# Questioning a Nanobody at a Helical Face of a Bacterial Monooxygenase

The target is an antibiotic biosynthesis monooxygenase from Alphaproteobacteria, and the sequence shown may be one domain of it. The binder is a nanobody, numbered sequentially along the chain.

Target: MFTRTALFEGKILEGQEDAFFSAVEERLLPIWQRLPRAQNVRLYRPVRRDADAPEIFLVLEIDYPSIEAIEEAMASPERELAKSAHEAIMSMYEGRHYHLVSRRLADARPSD

Starting design: EVQLVESGGGLVQAGGSLRLSCVASGITNAFQYAAWYRQPPGNERDWVATIDPWTTGYADSVKGRFTVSRDNAKNTLYLQMNSLEPEDTATYYCWDFDTKIWGQGTLVTVSS

Modelled complex:
């Protein structure tokens, strides 16, 4: 099990927070859900961070069964849809986004 | 049975225009998420344009010259091609992301 994580670093422009998250949820999420081989899609709006941590304002996680599945998704027509839709929201924030791909090491339940 | 049928291809001189159509049968509300691709003679299929409910996207080589659109009432996807160049010579295919079907293709030949 692998997760491709997108981290959006910077800030949403003043007064555009509601519009930004509405656009992400209404326009981008349906496209991300169509990516081939994707098994799960998770969005997070960070609400707190340590004082010296990067200013991340959006986290996207997409689960895939393998590295090969991620490569298939990244070469897909659905990826071109996602790029076009992302351009429509780029005016609402300043900053950059970048990715990491992680292998799941554990999926453990909390102790009661 | 879902089928996609492209039409409107033909021979046209450089600088000319054509409008391609892709009609879906066996399904309603086709082309909510859709694309046009083209395959030049002896080459791979290349992405041309995408459309979703909010936006469109274009390959750099066709931006400003081609326009993708749809008519939901006619279950039809369109590609308006203006200022055609010999390099636009290809078989053009439509693609529907929800049914994941290709059409049969329509040949466009642009003479110099």
């Amino acid at each position: 099990m692998f997760t491709r994580t997108a981290l959006f670093e910077g800030k949403i422009l003043e007064g555009q927070e509601d519009a930004f998250f509405s656009a992400v949820e209404e326009r981008l999420l349906p496209i991300w859900q169509r990516l081939p081989r994707a098994q799960n899609v998770r969005l997070y709006r960070p609400v707190r961070r340590d004082a010296d941590a990067p200013e991340i304002f959006l986290v996207l996680e997409i689960d895939y069964p393998s590295i090969e599945a991620i490569e298939e998704a990244m070469a897909s027509p659905e990826r071109e849809l996602a790029k076009s839709a992302h351009e429509a929201i780029m005016s609402m924030y300043e900053g950059r986004h970048y990715h990491l791909v992680s292998r799941r090491l554990a999926d453990a339940r909390p102790s009661d | 049975e879902v089928q996609l049928v492209e039409s409107g291809g033909g021979l046209v001189q450089a600088g000319g225009s054509l409008r391609l159509s892709c009609v879906a049968s066996g399904i309603t509300n086709a082309f909510q998420y859709a694309a046009w691709y083209r395959q030049p003679p002896g080459n791979e299929r290349d992405w041309v344009a995408t459309i979703d409910p909010w936006t469109t996207g274009y390959a750099d080589s066709v931006k400003g010259r081609f326009t993708v659109s749809r008519d939901n009432a006619k279950n039809t996807l369109y590609l308006q091609m203006n200022s055609l160049e010999p390099e636009d010579t290809a078989t053009y295919y439509c693609w529907d992301f929800d049914t994941k079907i290709w059409g049969q293709g329509t040949l466009v030949t642009v003479s110099s």

The site is mostly helical. One stretch of the target offers E26, R27, P30, I31 and R34; another runs from A75 through P77, E78, E80 and L81 to S84. It mixes greasy patches with charges of both signs. In the starting model, the binder's Y33 (CDR1) rests against the target's I31, R34 and L81. From CDR2, T50 touches L81, W54 covers E26 and R27, and T55 meets S84. From CDR3, F97 lies against P77, E78 and L81, while D98 and K100 form salt bridges with R34 and E78. Framework residues Y37 and W47 reach P77 and E80.

Structures and verdicts alike are computed, resting on a structure prediction model's own judgment of the interface; nothing here is measured.

## 1. T55L

**Problem:** Tell me plainly whether T55L, in CDR2, is predicted to help or harm binding.

**Solution:** It harms, by the model's reckoning, and the working design stays as it is. T55 sits against the target's S84. With leucine there, the model settles on no dependable placement, so the new contacts can't be read. Perhaps the bulkier, nonpolar side chain suits the spot beside S84 poorly.

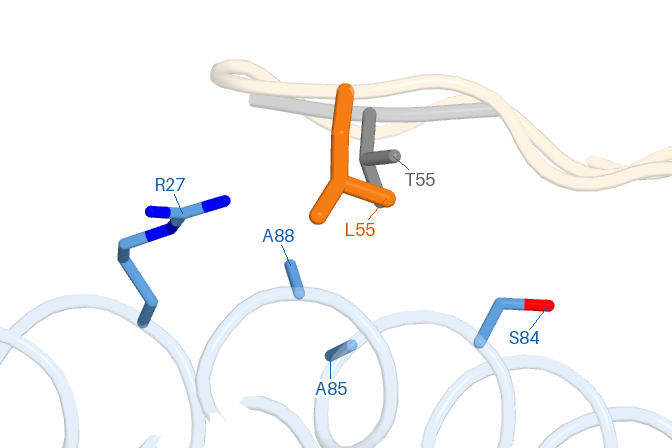
Close-up of T55L with the target's R27, S84, A85 and A88; the old side chain is gray, the new one orange and the target's residues blue. These views use one predicted model apiece and draw its polar contacts as dashes; the text goes by what most predictions agree on, which may be fewer bonds.

## 2. W95M

**Problem:** Does W95M, in CDR3, leave predicted binding intact?

**Solution:** Yes, essentially untouched in the prediction; the working design is kept. W95 only grazes the target's P77, and M95 finds no lasting contact at all. A residue with so little to do at the interface probably has little to lose.

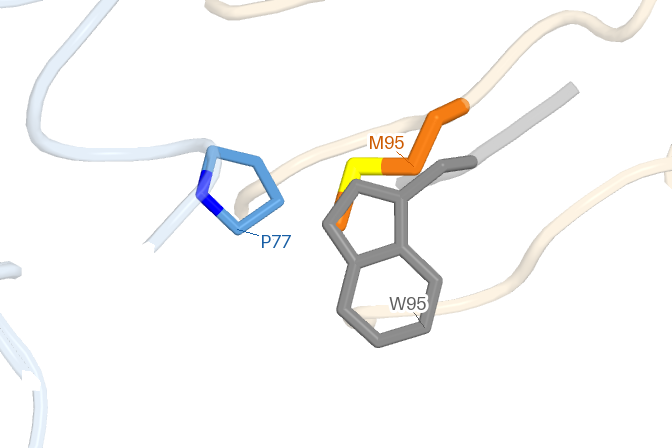
Close-up of W95M beside the target's P77.

## 3. Y33F

**Problem:** Rate Y33F, in CDR1, on predicted binding: helps, hurts, or neutral?

**Solution:** Hurts, on the model's estimate, so Y33 remains. The tyrosine leans on the target's I31, R34 and L81. Phenylalanine keeps the ring and drops only the hydroxyl, yet the modelled complex loses its certainty. The likely inference is that the polar tip matters here, though no hydrogen bond from it appears.

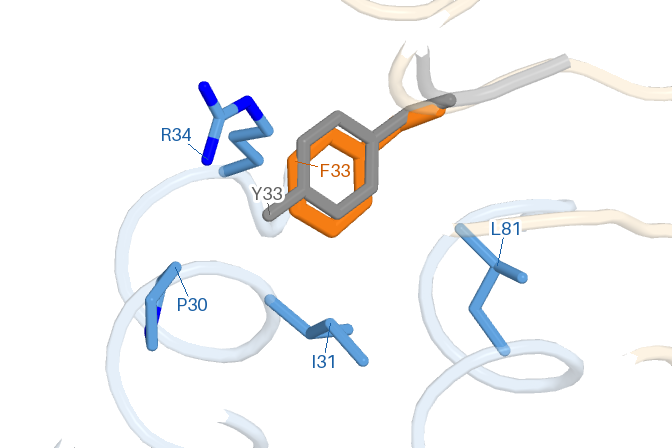
Close-up of Y33F with the target's P30, I31, R34 and L81.

## 4. Y33H

**Problem:** Tell me plainly whether Y33H is expected to help or harm binding.

**Solution:** Harms, again as a prediction, and the working design stands. Y33 has the same three target neighbors, I31, R34 and L81; H33 gets no trustworthy placement. Histidine is aromatic and polar but smaller than tyrosine, so it may cover less of this surface.

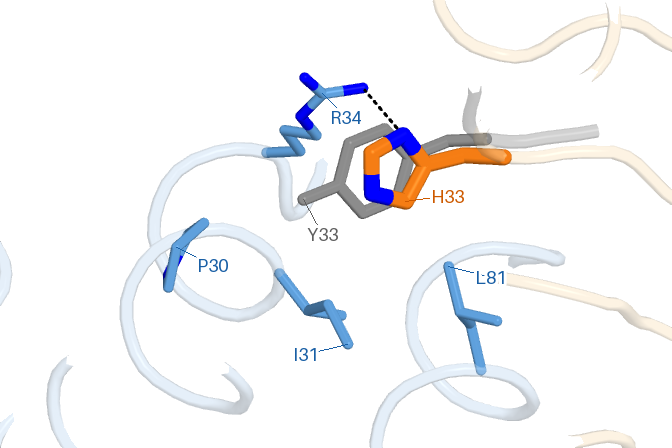
Close-up of Y33H with the target's P30, I31, R34 and L81.

## 5. T50I

**Problem:** Does T50I, in CDR2, leave predicted binding intact?

**Solution:** Yes, and it improves it, in the model's view; I50 enters the working design. T50 touches only the target's L81, whereas I50 reaches P77, E78 and L81. Elsewhere Y33 lets go of L81, and Y37 and F97 let go of P77. The larger, nonpolar side chain plausibly suits this greasy patch well enough to outweigh those losses.

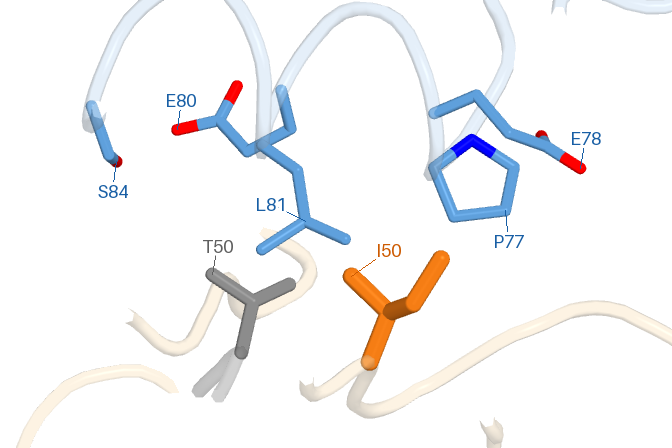
Close-up of T50I with the target's P77, E78, E80, L81 and S84.

## 6. Y33Q

**Problem:** Rate Y33Q for its predicted effect: helps, hurts, or neutral?

**Solution:** Hurts, according to the model, and Y33 stays. In the current model the tyrosine rests on the target's P30 and R34. Glutamine is polar but has no ring, and its pose can't be relied on. Taken with Y33F, this suggests that neither the ring nor the polarity is enough alone.

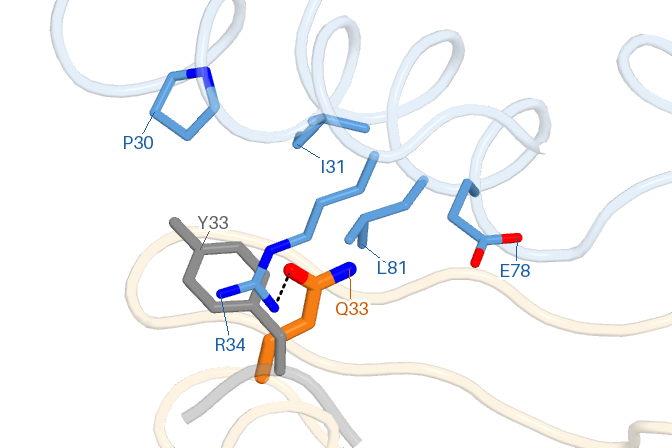
Close-up of Y33Q with the target's P30, I31, R34, E78 and L81.

## 7. D52N

**Problem:** Tell me plainly whether D52N, in CDR2, is predicted to help or harm binding.

**Solution:** Neither, really, as the model sees it; the edit is not carried forward. D52 touches the target's L81, and so does N52. T55 also gains contact with L81 and A85, and the backbone of T56 hydrogen-bonds to S84, without a net gain. The negative charge seems dispensable, which fits an uncharged neighbor like L81.

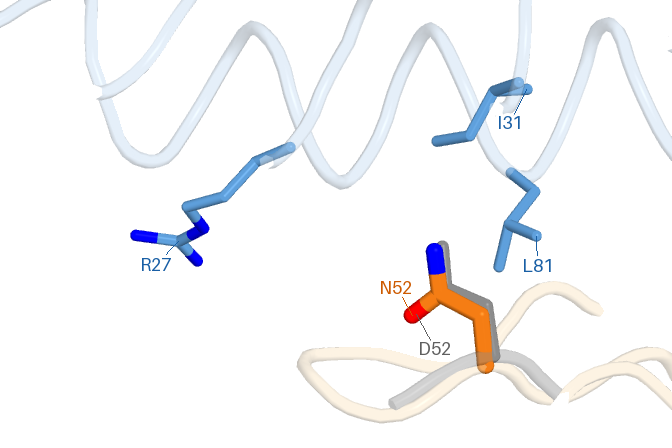
Close-up of D52N with the target's R27, I31 and L81.

## 8. D52P

**Problem:** Does D52P leave predicted binding intact?

**Solution:** No, it impairs it, and the predicted drop is large. D52 stays, with its contact to the target's L81. P52 leaves the model without a believable arrangement. Proline is rigid and nonpolar, and either trait could upset this loop.

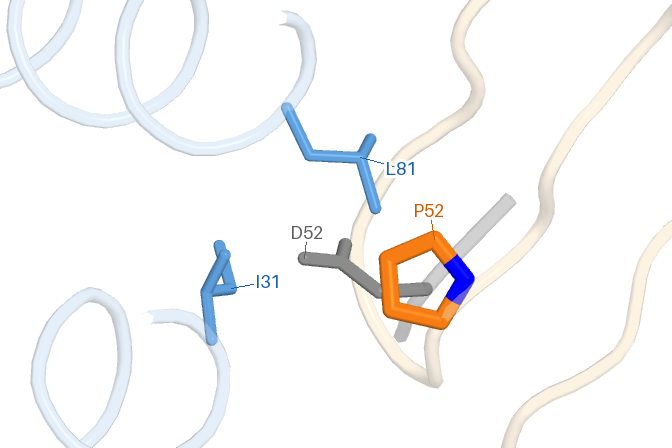
Close-up of D52P with the target's I31 and L81.

## 9. I50F

**Problem:** Rate I50F on predicted binding: helps, hurts, or neutral?

**Solution:** Hurts, and badly, in the model's estimate; I50 holds its place. The isoleucine touches the target's P77, E78 and L81. F50 is nonpolar too, but the complex can no longer be placed with confidence. The ring is probably too big for the space.

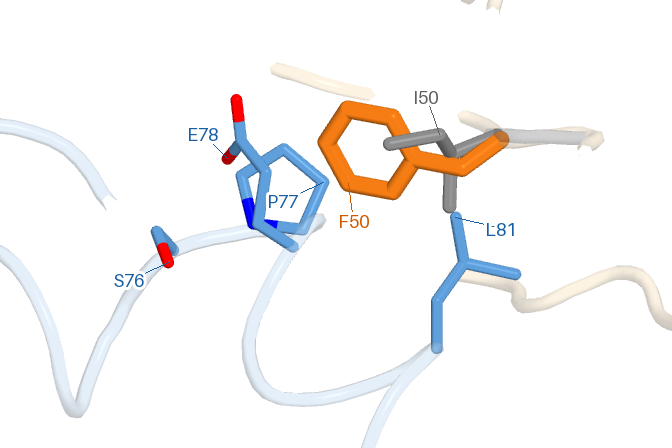
Close-up of I50F, laid onto the earlier design's pose, with the target's S76, P77, E78 and L81.

## 10. T55M

**Problem:** Tell me plainly whether T55M is expected to help or harm binding.

**Solution:** Neither, really, by this prediction, and T55 is retained. The threonine now only brushes the target's L81 and S84, while M55 sits against S84 and A85. Y37 also picks up P77, and I50 picks up E80. The contacts don't explain why these additions bring no gain.

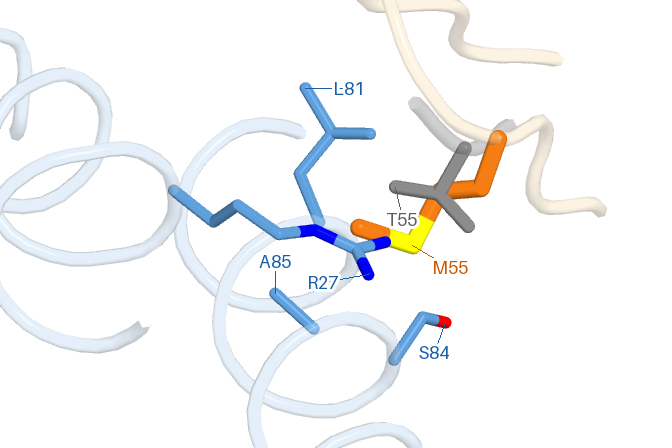
Close-up of T55M with the target's R27, L81, S84 and A85.

## 11. T56L

**Problem:** Does T56L, in CDR2, leave predicted binding intact?

**Solution:** Yes, essentially untouched on the model's reading; the working design doesn't change. T56 has only marginal contact with the target's L81 and S84. L56 hydrogen-bonds to S84 through its backbone, and T55 gains a hydrogen bond to R27 and contacts with L81 and A85. Since the new side chain itself gains no contact, its chemistry probably counts for little.

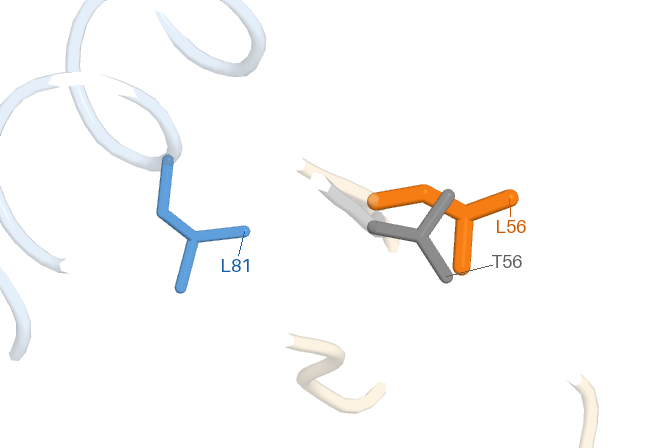
Close-up of T56L beside the target's L81.

## 12. D52I

**Problem:** Rate D52I for its predicted effect: helps, hurts, or neutral?

**Solution:** Hurts, the model suggests, so D52 remains. The aspartate's contact is with the target's L81, a greasy residue, yet greasy I52 yields no pose worth trusting. As D52N is tolerated, the position may favor a polar side chain over a nonpolar one.

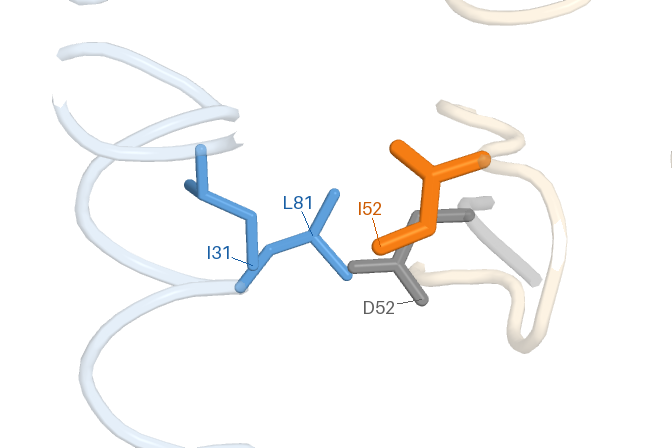
Close-up of D52I with the target's I31 and L81.

## 13. F97Y

**Problem:** Tell me plainly whether F97Y, in CDR3, is predicted to help or harm binding.

**Solution:** Helps, in the model's judgment, and Y97 joins the working design. F97 rests on the target's E78; Y97 keeps that contact and adds a hydrogen bond to the same residue. The backbone of T56 also gains one to S84. A polar group facing a charged glutamate is a plausible source of the gain.

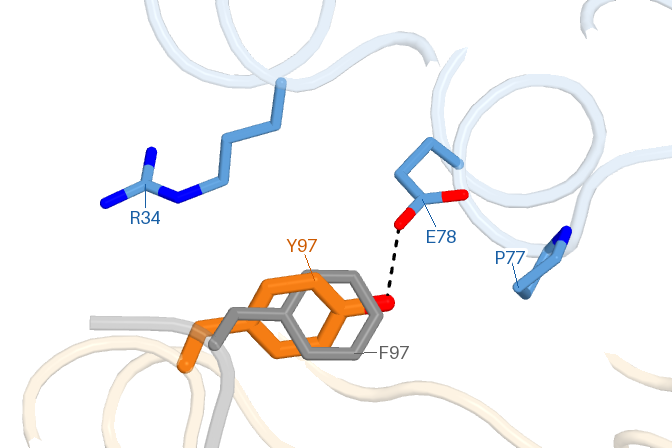
Close-up of F97Y with the target's R34, P77 and E78.

## 14. Y97L

**Problem:** Does Y97L leave predicted binding intact?

**Solution:** Yes, and it improves it, as modelled; L97 replaces Y97 in the working design. The hydrogen bond to the target's E78 goes, as does the one from T56's backbone to S84. In return, L97 touches both R34 and E78. A compact nonpolar side chain may simply nestle better between these two long residues.

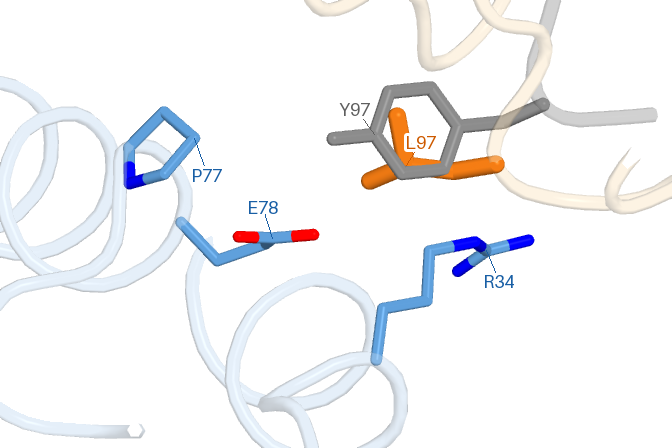
Close-up of Y97L with the target's R34, P77 and E78.

## 15. T55V

**Problem:** Rate T55V on predicted binding: helps, hurts, or neutral?

**Solution:** Hurts, by the computed ranking, and T55 stays. The threonine sits against the target's S84; V55 touches A88 instead, and the whole pose shifts. Y33 swaps R34 for I31, I50 swaps P77 for S84, W47 leaves P77 and Y37 gains it. Losing the S84 contact at position 55 may be part of the cost, since M55 kept it and held level.

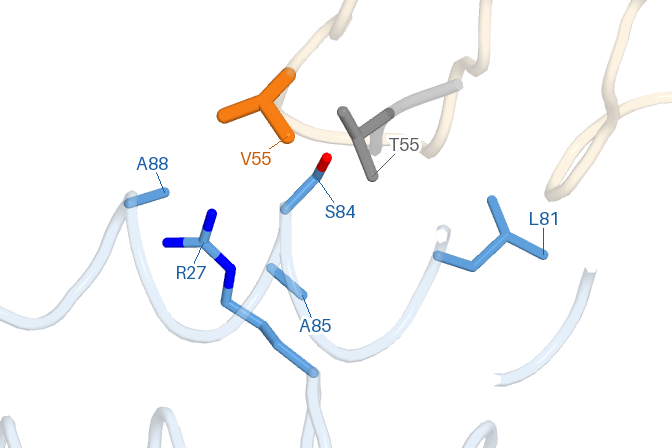
Close-up of T55V with the target's R27, L81, S84, A85 and A88.

## 16. Y33S

**Problem:** Tell me plainly whether Y33S is expected to help or harm binding.

**Solution:** Harms, and the predicted loss is large; Y33 is kept. The tyrosine covers the target's P30 and R34, while S33 manages only a hydrogen bond to R34. W47 gains a hydrogen bond to the backbone of A75 and a contact with S76, and T55 gains A85, but L97 loses E78. Serine is probably too small to replace the lost surface.

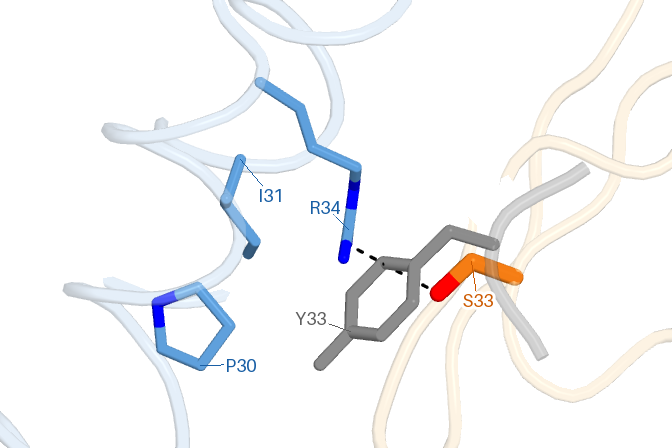
Close-up of Y33S with the target's P30, I31 and R34.

## 17. W54Y

**Problem:** Does W54Y, in CDR2, leave predicted binding intact?

**Solution:** Yes, essentially untouched in the model, and W54 stays. Both side chains lie against the target's E26 and R27, and Y54 adds a hydrogen bond to E26. That bond may offset the smaller ring.

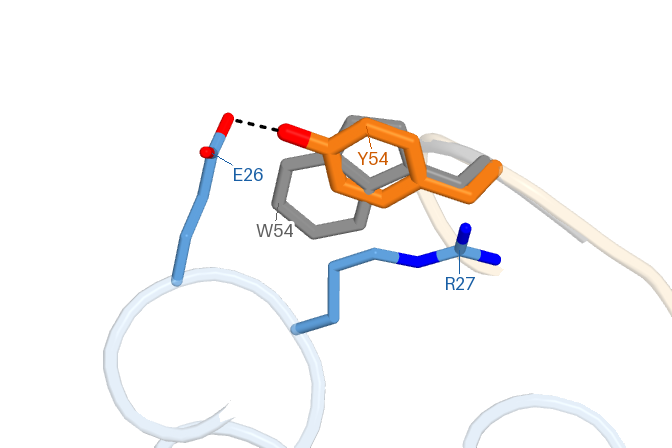
Close-up of W54Y with the target's E26 and R27.

## What this target wants

The best design is the start plus T50I and F97L, the latter reached by way of tyrosine. It is predicted to be far better than the start, with moderate confidence in its interface.

Final design: EVQLVESGGGLVQAGGSLRLSCVASGITNAFQYAAWYRQPPGNERDWVAIIDPWTTGYADSVKGRFTVSRDNAKNTLYLQMNSLEPEDTATYYCWDLDTKIWGQGTLVTVSS

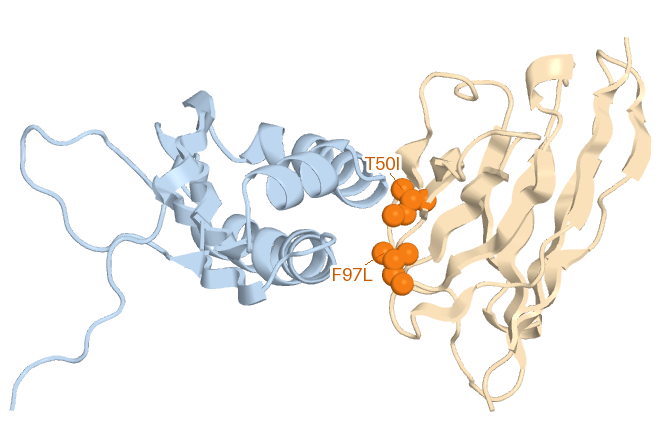
The whole final complex, target pale blue and binder pale orange, with the side chains that differ from the start as orange spheres.

The predictions favor a mid-sized aliphatic residue at position 50, against the target's P77, E78 and L81; threonine does less there, and phenylalanine is best avoided. At 97, leucine beside R34 and E78 ranks above tyrosine, and tyrosine above phenylalanine. Position 33 calls for tyrosine against P30 and R34: phenylalanine, histidine, glutamine and serine all lose ground.

At 52, keep a polar residue, aspartate or asparagine, and avoid proline and isoleucine. At 55, threonine or methionine beside S84 holds, while leucine and valine do not. An aromatic at 54 suits E26 and R27, with tryptophan and tyrosine level. Positions 56 and 95 tolerate the one change each was given.

D98 keeps its salt bridge with R34 throughout the accepted designs, and W47 meets P77 and E80 in the final model. Neither was varied, so their importance is only an expectation.